# Nanobody substitutions against an Spx/MgsR family regulator

An arginine on a target loop stood out at this site, with the nanobody's CDR3 loop gathered around it. The target was an Spx/MgsR family RNA polymerase-binding regulatory protein from Alicyclobacillaceae. All complexes were modeled, and all binding outcomes were predicted from them rather than measured.

Target sequence: MVLYGYRRCSTCRNALKTLQDSGAQVEFHDIVDMPPSEEMIRTWMDKSGRPIEDFVNTRGTVYRERDLKNAKFTEDEWVRELSQDGKLLKRPILVTDKEVFVGYHEGAYRRIALGAGA

Starting nanobody (VHH), numbered sequentially along the chain: EVQLVESGGGLVQPGGSLTLSCAASGFTIEFSVMAWYRQAPGKKRELVAGITYEGSTKYMDSVKGRFTISRDNAKNSVYLQMNSLRAEDTAVYYCATDFENADDLSDLGADLNLWGQGTLVTVSS

A model of the two together, with the target as the first chain:
Amino acid sequence: MVLYGYRRCSTCRNALKTLQDSGAQVEFHDIVDMPPSEEMIRTWMDKSGRPIEDFVNTRGTVYRERDLKNAKFTEDEWVRELSQDGKLLKRPILVTDKEVFVGYHEGAYRRIALGAGA
Amino acid sequence: EVQLVESGGGLVQPGGSLTLSCAASGFTIEFSVMAWYRQAPGKKRELVAGITYEGSTKYMDSVKGRFTISRDNAKNSVYLQMNSLRAEDTAVYYCATDFENADDLSDLGADLNLWGQGTLVTVSS
């Protein structure tokens, strides 16, 4: 399984610890160093059933400084923006062969980690 | 069970010194930007000092040269050394960060999502 996140994000570090403590073998992918491709983001939307809005980090500096709360971006434009700047991407995102889970929830992560280890 | 807990507040005379402590639990501060804010009665909460995980600092103008923010990652704690205290420094002091978006000093704003309960500092003769 792959945990997509940012190494300086405390939620991402706690999510990684929960997965490891639950016995999962997890690869950590830093989205700021290597933003996901547009194709990967669309795959995450499809597998999670979540709209593009759920993938946008609205609490970050980039969102604030670019005044993106007033942006009128289409879905395609948002997917491009997220692929070009990983600080705009909501984190963490947990990706397995079975599912994509947006954000962190301890109980959900323990379930996913134990199911992968079984 | 993620929390910040401040301590070290109290009553002190003008010109005196105090050290405030902020202990973090449920996460490591090693990669976080950490800040001290204060709020005096009837005033807005204001940033006093911030420190990055690399050790870069920022201070409000009125405390420069008198206050020092520092961090001890081994103890998972942040400190505010307050010297040459003045009556206008009287406030509740809060330790704060953003659990998701605290990666440089520009992320420090009024909408941080993790706050301590505060510790009262009173500067009075």

That arginine, target Arg59, formed salt bridges with binder Asp98 and Glu100. Nearby, a target loop carrying Tyr6 and Arg8 led into a helix beginning at Ser10 and Thr11. Each design was made from, and compared with, the best sequence so far, called the parent sequence.

## Design 1: p.Phe31Trp and p.Glu100Tyr

The binder was modified through p.Phe31Trp and p.Glu100Tyr, and its predicted affinity fell sharply. In CDR1, Phe31 had rested against target Arg8 and Arg13. In CDR3, Glu100 had touched target Cys9, paired with Arg59 and hydrogen-bonded through its backbone to Arg91. Both side chains grew and a charge disappeared, but the variant could not be placed reliably, leaving its contacts unknown.

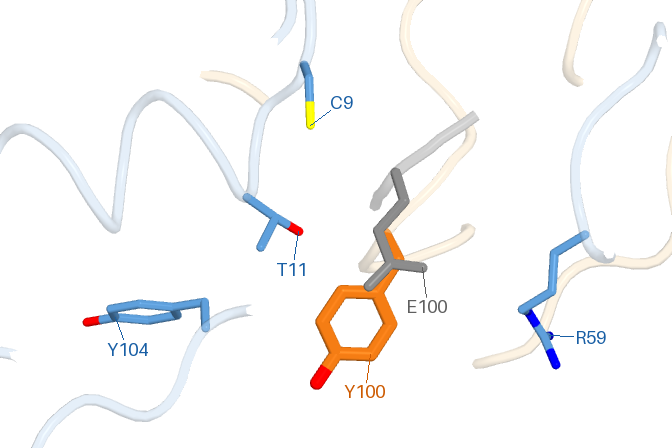
Close-up of p.Glu100Tyr, with the old side chain gray, the new one orange, and target Cys9, Thr11, Arg59 and Tyr104 blue. These views use one predicted model apiece and draw its polar contacts as dashes; the discussion ignores those that don't recur across predictions.

## Design 2: p.Glu100Ser and p.Asn101Trp

With p.Glu100Ser and p.Asn101Trp, the modeled association seemed to deteriorate greatly. In CDR3, Asn101 had hydrogen-bonded to target Asn57 and Arg91 while lying against Arg59 and Gly60. No dependable binding geometry emerged. Tryptophan may have been too bulky for this polar spot, or serine a poor stand-in for glutamate.

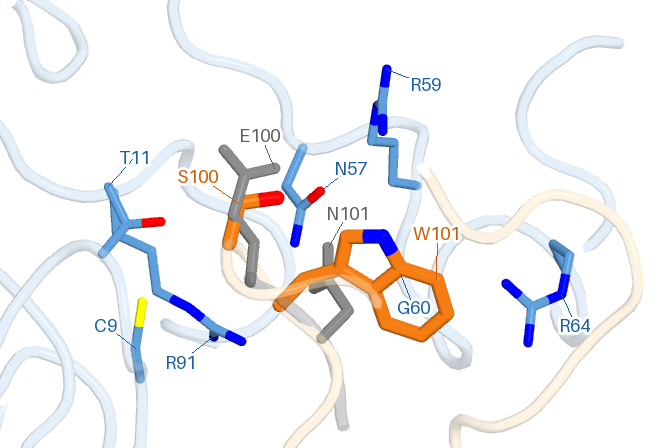
p.Asn101Trp and p.Glu100Ser with target residues including Cys9, Asn57, Arg59 and Arg91.

## Design 3: p.Tyr53Phe and p.Asp103Lys

Status of p.Tyr53Phe with p.Asp103Lys: predicted affinity diminished severely versus the parent sequence. In CDR2, Tyr53 had leaned on target Arg8. In CDR3, Asp103 had packed and hydrogen-bonded with target Tyr6 and Arg8 and formed a salt bridge with Lys87. The new placement was uncertain, but a positive charge among these basic residues was plausibly repelled.

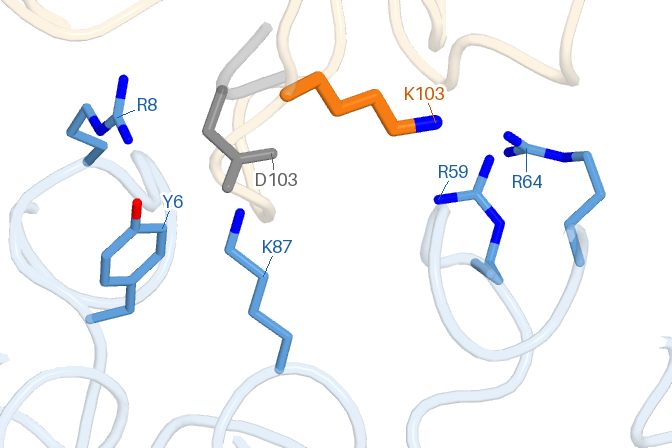
p.Asp103Lys laid onto the parent's pose, with target Tyr6, Arg8, Arg59, Arg64 and Lys87.

## Design 4: p.Tyr53Leu and p.Asp98Trp

Against this target, p.Tyr53Leu with p.Asp98Trp was computed to be highly unfavorable. The substitutions removed the ring beside target Arg8 and a CDR3 carboxylate paired with target Arg59. Losing that charge may have mattered, although the model was too uncertain to show new contacts.

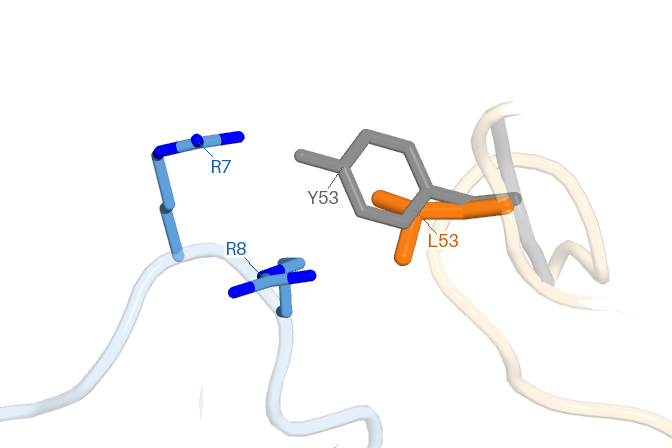
p.Tyr53Leu superimposed on the parent's pose, with target Arg7 and Arg8.

## Design 5: p.Glu100Asp and p.Asp103Lys

Through p.Glu100Asp and p.Asp103Lys, the binder's expected affinity dropped steeply. Binder position 100, previously paired with target Arg59, kept its charge on a shorter side chain, and no trustworthy complex resulted. The charge reversal shared with design 3 cast suspicion on binder Lys103 without isolating its effect.

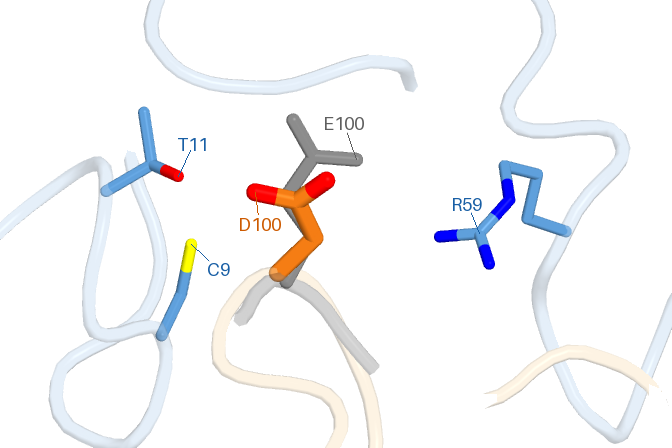
p.Glu100Asp laid onto the parent's pose, with target Cys9, Thr11 and Arg59.

## Design 6: p.Asp103Trp and p.Asn113Glu

With p.Asp103Trp and p.Asn113Glu, predicted association seemed to weaken drastically. A large indole replaced the small acid beside target Tyr6 and Arg8, while Asn113 of CDR3, which had lain against target Arg59, became acidic. The binder's position was unresolved. As with lysine, the loss of a compact acid at position 103 was a plausible cause.

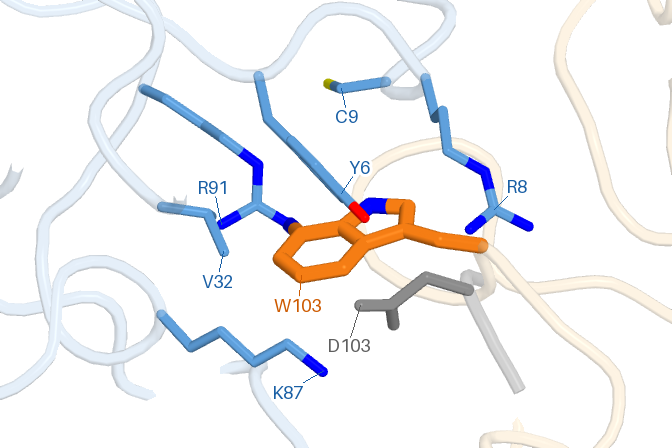
p.Asp103Trp with target residues including Tyr6, Arg8, Lys87 and Arg91.

## Design 7: p.Glu100Leu and p.Leu112Gln

Status of p.Glu100Leu with p.Leu112Gln: computed affinity was far below that of the parent sequence. Leu112 of CDR3 had only grazed target Arg59, whereas Glu100 had engaged target Cys9, Arg59 and Arg91. That made the glutamate the likelier loss, though no reliable arrangement was available to check.

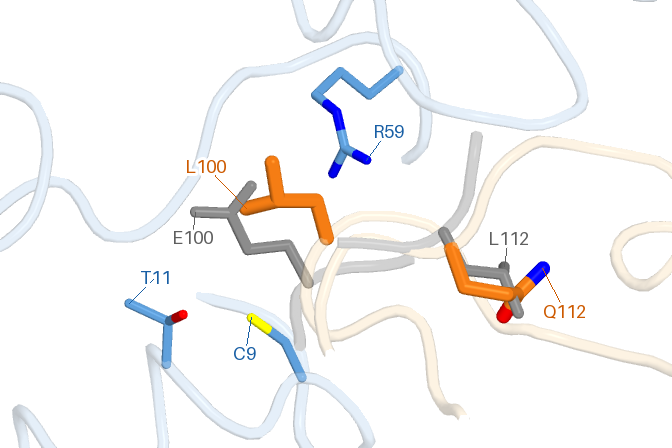
p.Glu100Leu and p.Leu112Gln overlaid on the parent's pose, with target Cys9, Thr11 and Arg59.

## Design 8: p.Phe27Leu and p.Asp107Glu

For p.Phe27Leu with p.Asp107Glu, the prediction was unfavorable. Phe27 of CDR1 had brushed target Ser10 and Asn14, and Asp107 of CDR3 had hydrogen-bonded to target Thr61. The new contacts could not be assigned. A longer acid may have overshot the threonine, or losing the ring may have unsettled CDR1.

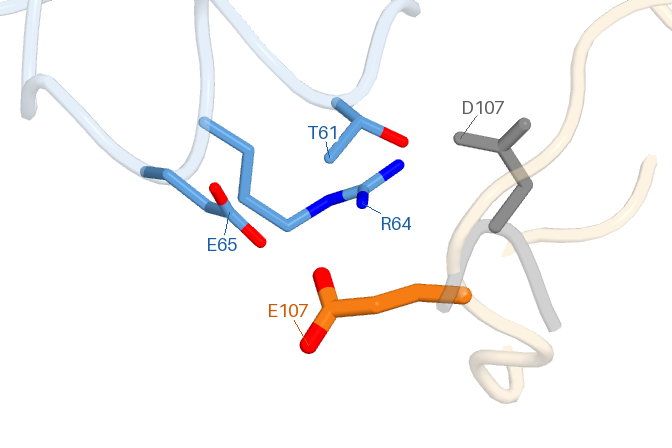
p.Asp107Glu laid onto the parent's pose, with target Thr61, Arg64 and Glu65.

## Design 9: p.Tyr53Ser and p.Phe99Pro

The binder was modified through p.Tyr53Ser and p.Phe99Pro, and its predicted affinity rose. Ser53 gave up the tyrosine's packing on target Arg8. In CDR3, Pro99 lost the phenylalanine's packing on target Ser10, Thr11 and Asn14 but kept the backbone-to-backbone hydrogen bonds with Ser10 and Thr11. Proline restricts the main chain and may have held it ready for the start of the target helix, although neither substitution was tested alone.

Elsewhere, binder Glu100 gained packing on target Thr11, and binder Asp103 a salt bridge with target Arg91. Binder Gly26 lost its bond to target Asn14, and binder Asn101 its contacts with target Gly60 and Arg91. This design became the parent sequence.

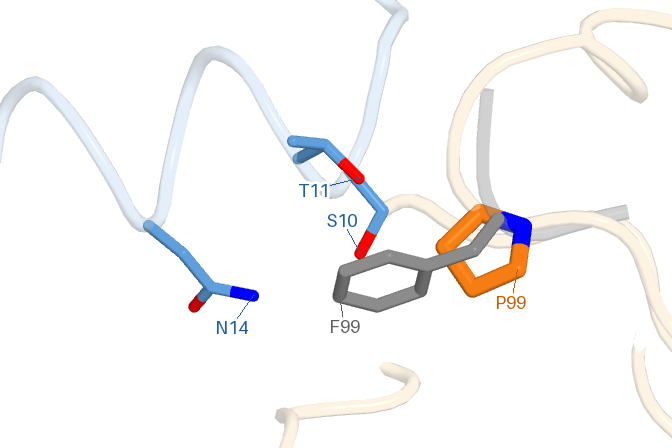
p.Phe99Pro with target Ser10, Thr11 and Asn14.

## Design 10: p.Asp98Tyr and p.Asn113Glu

With p.Asp98Tyr and p.Asn113Glu, modeled association seemed to deteriorate sharply. Both binder positions had contacted target Arg59, and the variant found no convincing placement. As in design 4, an aromatic residue replaced the salt-bridging Asp98, and an acid at position 113 apparently could not compensate.

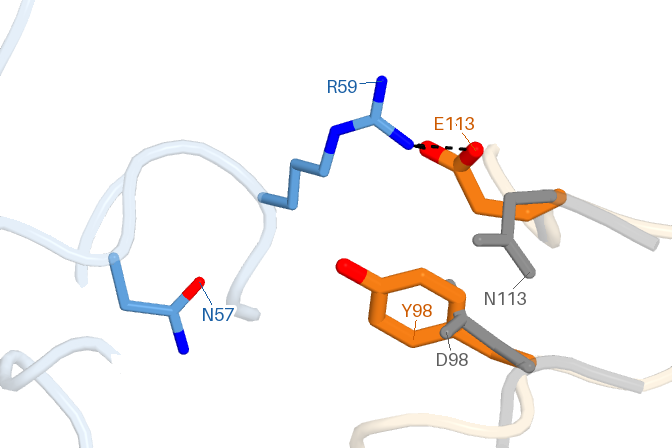
p.Asp98Tyr and p.Asn113Glu with target Asn57 and Arg59.

## Design 11: p.Val33Ala and p.Pro99Leu

Status of p.Val33Ala with p.Pro99Leu: expected affinity diminished greatly versus the parent sequence. Val33 of CDR1 had made no lasting target contact, while Pro99 had bonded to the backbone of target Ser10 and Thr11. The new geometry was uncertain. Leucine may have loosened CDR3, or alanine removed internal support.

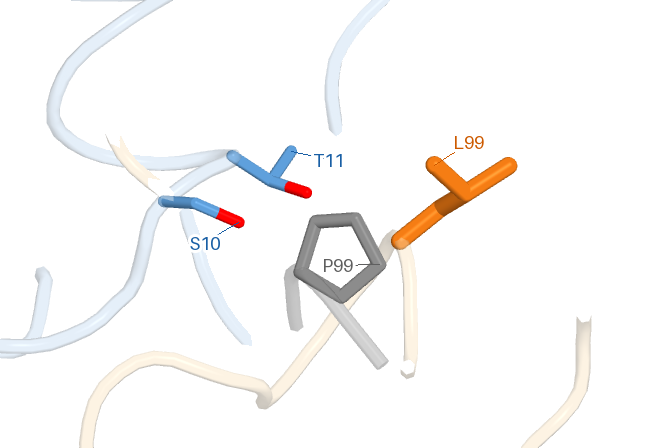
p.Pro99Leu with target Ser10 and Thr11.

## Design 12: p.Thr28Ile and p.Pro99Asn

Against the target, p.Thr28Ile with p.Pro99Asn was predicted to be unfavorable. Thr28 of CDR1 had skimmed target Ser10 and Asn14, and isoleucine skimmed only Ser10. Binder Asn99 bonded to target Thr11 but lost the backbone bond to Ser10, consistent with a less constrained loop.

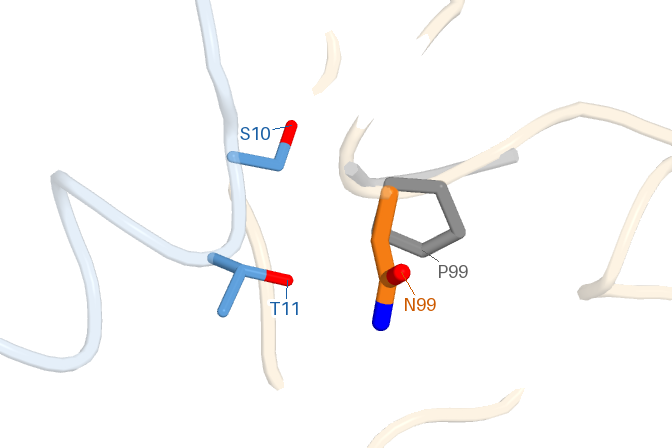
p.Pro99Asn with target Ser10 and Thr11.

## Design 13: p.Glu54Asp and p.Asn113Glu

Through p.Glu54Asp and p.Asn113Glu, the binder's computed affinity fell. Shortening Glu54 in CDR2 removed a faint contact with target Arg8. Binder Glu113 stayed against target Arg59 and added a salt bridge to it, so the contacts did not readily explain the decline.

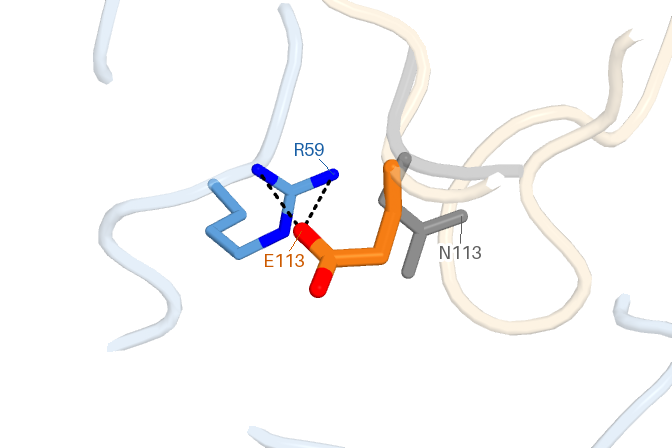
p.Asn113Glu with target Arg59.

## Design 14: p.Ser32Asp and p.Gly109Thr

With p.Ser32Asp and p.Gly109Thr, modeled association seemed to improve greatly. In CDR1, Asp32 kept the serine's hydrogen bond to target Ser10, and a carboxylate may have suited the partial positive charge at the start of that helix. In CDR3, Thr109 packed against target Arg64, where glycine had made no steady contact. Either substitution, or both, could have been responsible.

Binder Gly26 also regained its backbone bond to target Asn14, binder Phe27 settled against target Ser10, and binder Glu30 paired with target Arg13. Binder Asp103 lost its salt bridge with target Arg91. This design became the parent sequence.

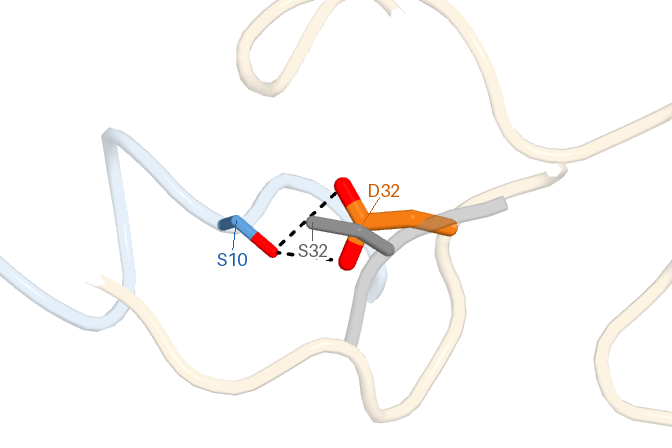
p.Ser32Asp with target Ser10.

## Design 15: p.Thr28Ser and p.Asn113Asp

Status of p.Thr28Ser with p.Asn113Asp: predicted affinity diminished versus the parent sequence. Binder Ser28 lacked the backbone bond that Thr28 by then made to target Ser10, and binder Asp113 scarcely reached target Arg59. The recently gained contacts of binder Gly26, Phe27 and Glu30 disappeared. These losses apparently outweighed new contacts from binder Phe31, Pro99 and Asp103.

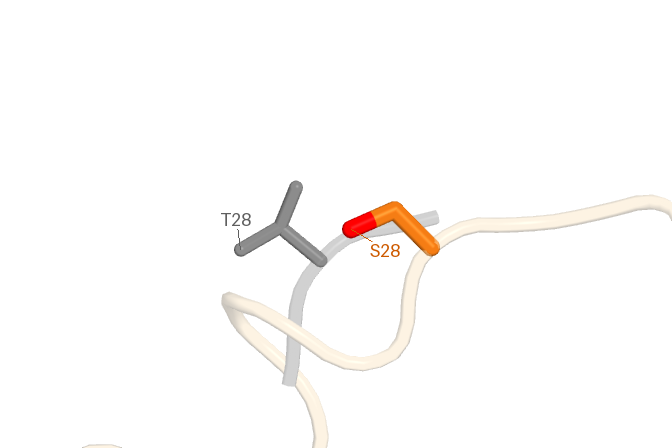
p.Thr28Ser, with no target residue close enough to be drawn.

## Design 16: p.Pro99Asn and p.Glu100Leu

For p.Pro99Asn with p.Glu100Leu, the prediction was strongly unfavorable. Binder Asn99 kept the backbone bonds to target Ser10 and Thr11 and added further hydrogen bonds. Binder Leu100 retained the backbone bond to target Arg91, the glutamate's only steady contact in this parent, and packed against target Thr11. Binder Ser53 gained a bond to target Arg8, while binder Thr28 and Asn113 lost their contacts. These exchanges poorly explained so large a decline; lost rigidity or negative charge may have counted for more.

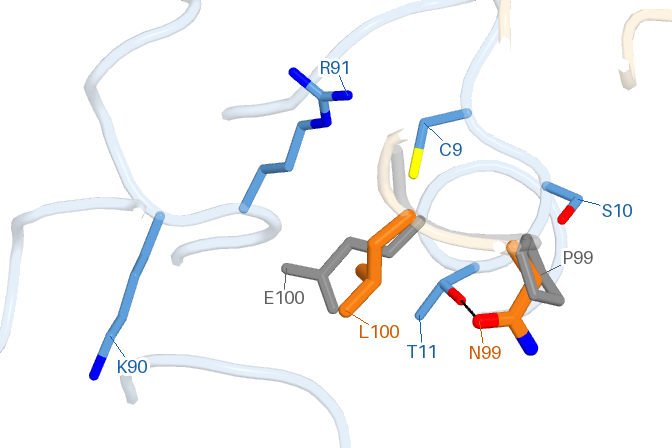
p.Pro99Asn and p.Glu100Leu with target Cys9, Ser10, Thr11, Lys90 and Arg91.

## Design 17: p.Ser53Asp and p.Glu100Tyr

The binder was modified through p.Ser53Asp and p.Glu100Tyr, and its expected affinity fell steeply. Binder Asp53 formed a salt bridge with target Arg13, while binder Tyr100 kept the backbone bond to target Arg91 and leaned on Thr11. Binder Phe31, Pro99 and Asp103 gained contacts, but Gly26, Phe27 and Thr28 lost theirs with the target helix. That weaker CDR1 engagement, or the missing glutamate, may have been the cause.

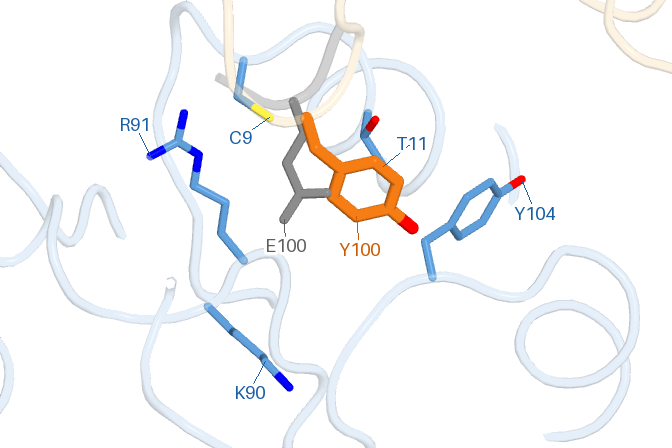
p.Glu100Tyr with target Cys9, Thr11, Lys90, Arg91 and Tyr104.

## The resulting sequence

Design 14 was the best overall, carrying p.Ser32Asp, p.Tyr53Ser, p.Phe99Pro and p.Gly109Thr. Its predicted binding was far better than that of the start, and its interface was modeled with moderate confidence.

Final nanobody: EVQLVESGGGLVQPGGSLTLSCAASGFTIEFDVMAWYRQAPGKKRELVAGITSEGSTKYMDSVKGRFTISRDNAKNSVYLQMNSLRAEDTAVYYCATDPENADDLSDLTADLNLWGQGTLVTVSS

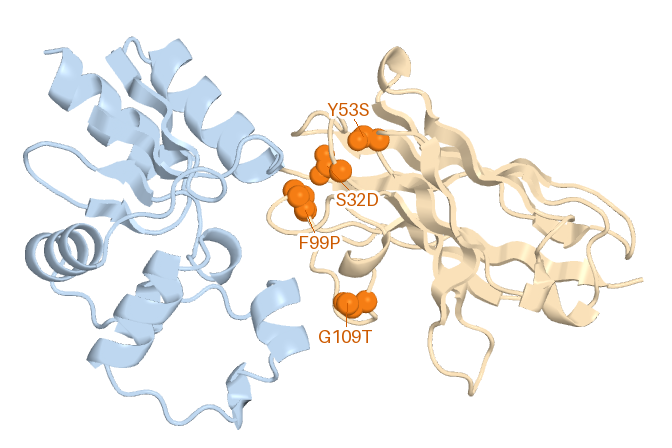
The whole final complex, with the target pale blue, the binder pale orange and the side chains that differ from the start as orange spheres.

## What the target wanted from a binder

The predictions favored an acidic CDR3 against this arginine-rich surface. In the final model, binder Asp98 paired with target Arg59, and binder Asp103 engaged target Tyr6 and Arg8. Binder Asn101 and Asp107 supplied compact polar groups for target Asn57 and Thr61, respectively. Glutamate was preferred at binder position 100, although only its backbone bond to target Arg91 persisted.

At the start of the target helix, the favored combination was a rigid Pro99 presenting the binder backbone and Asp32 hydrogen-bonding to target Ser10, supported by neighboring CDR1 contacts. These came with a small Ser53 and with Thr109 against target Arg64. Because substitutions were always paired, each individual preference remained an inference.

The predictions disfavored aromatic residues at binder positions 98 and 101, a basic or bulky residue at 103, and every tested replacement of Pro99 or Glu100. Extra negative charge was not enough, since designs that added salt bridges from binder positions 53 or 113 were still predicted to bind less well.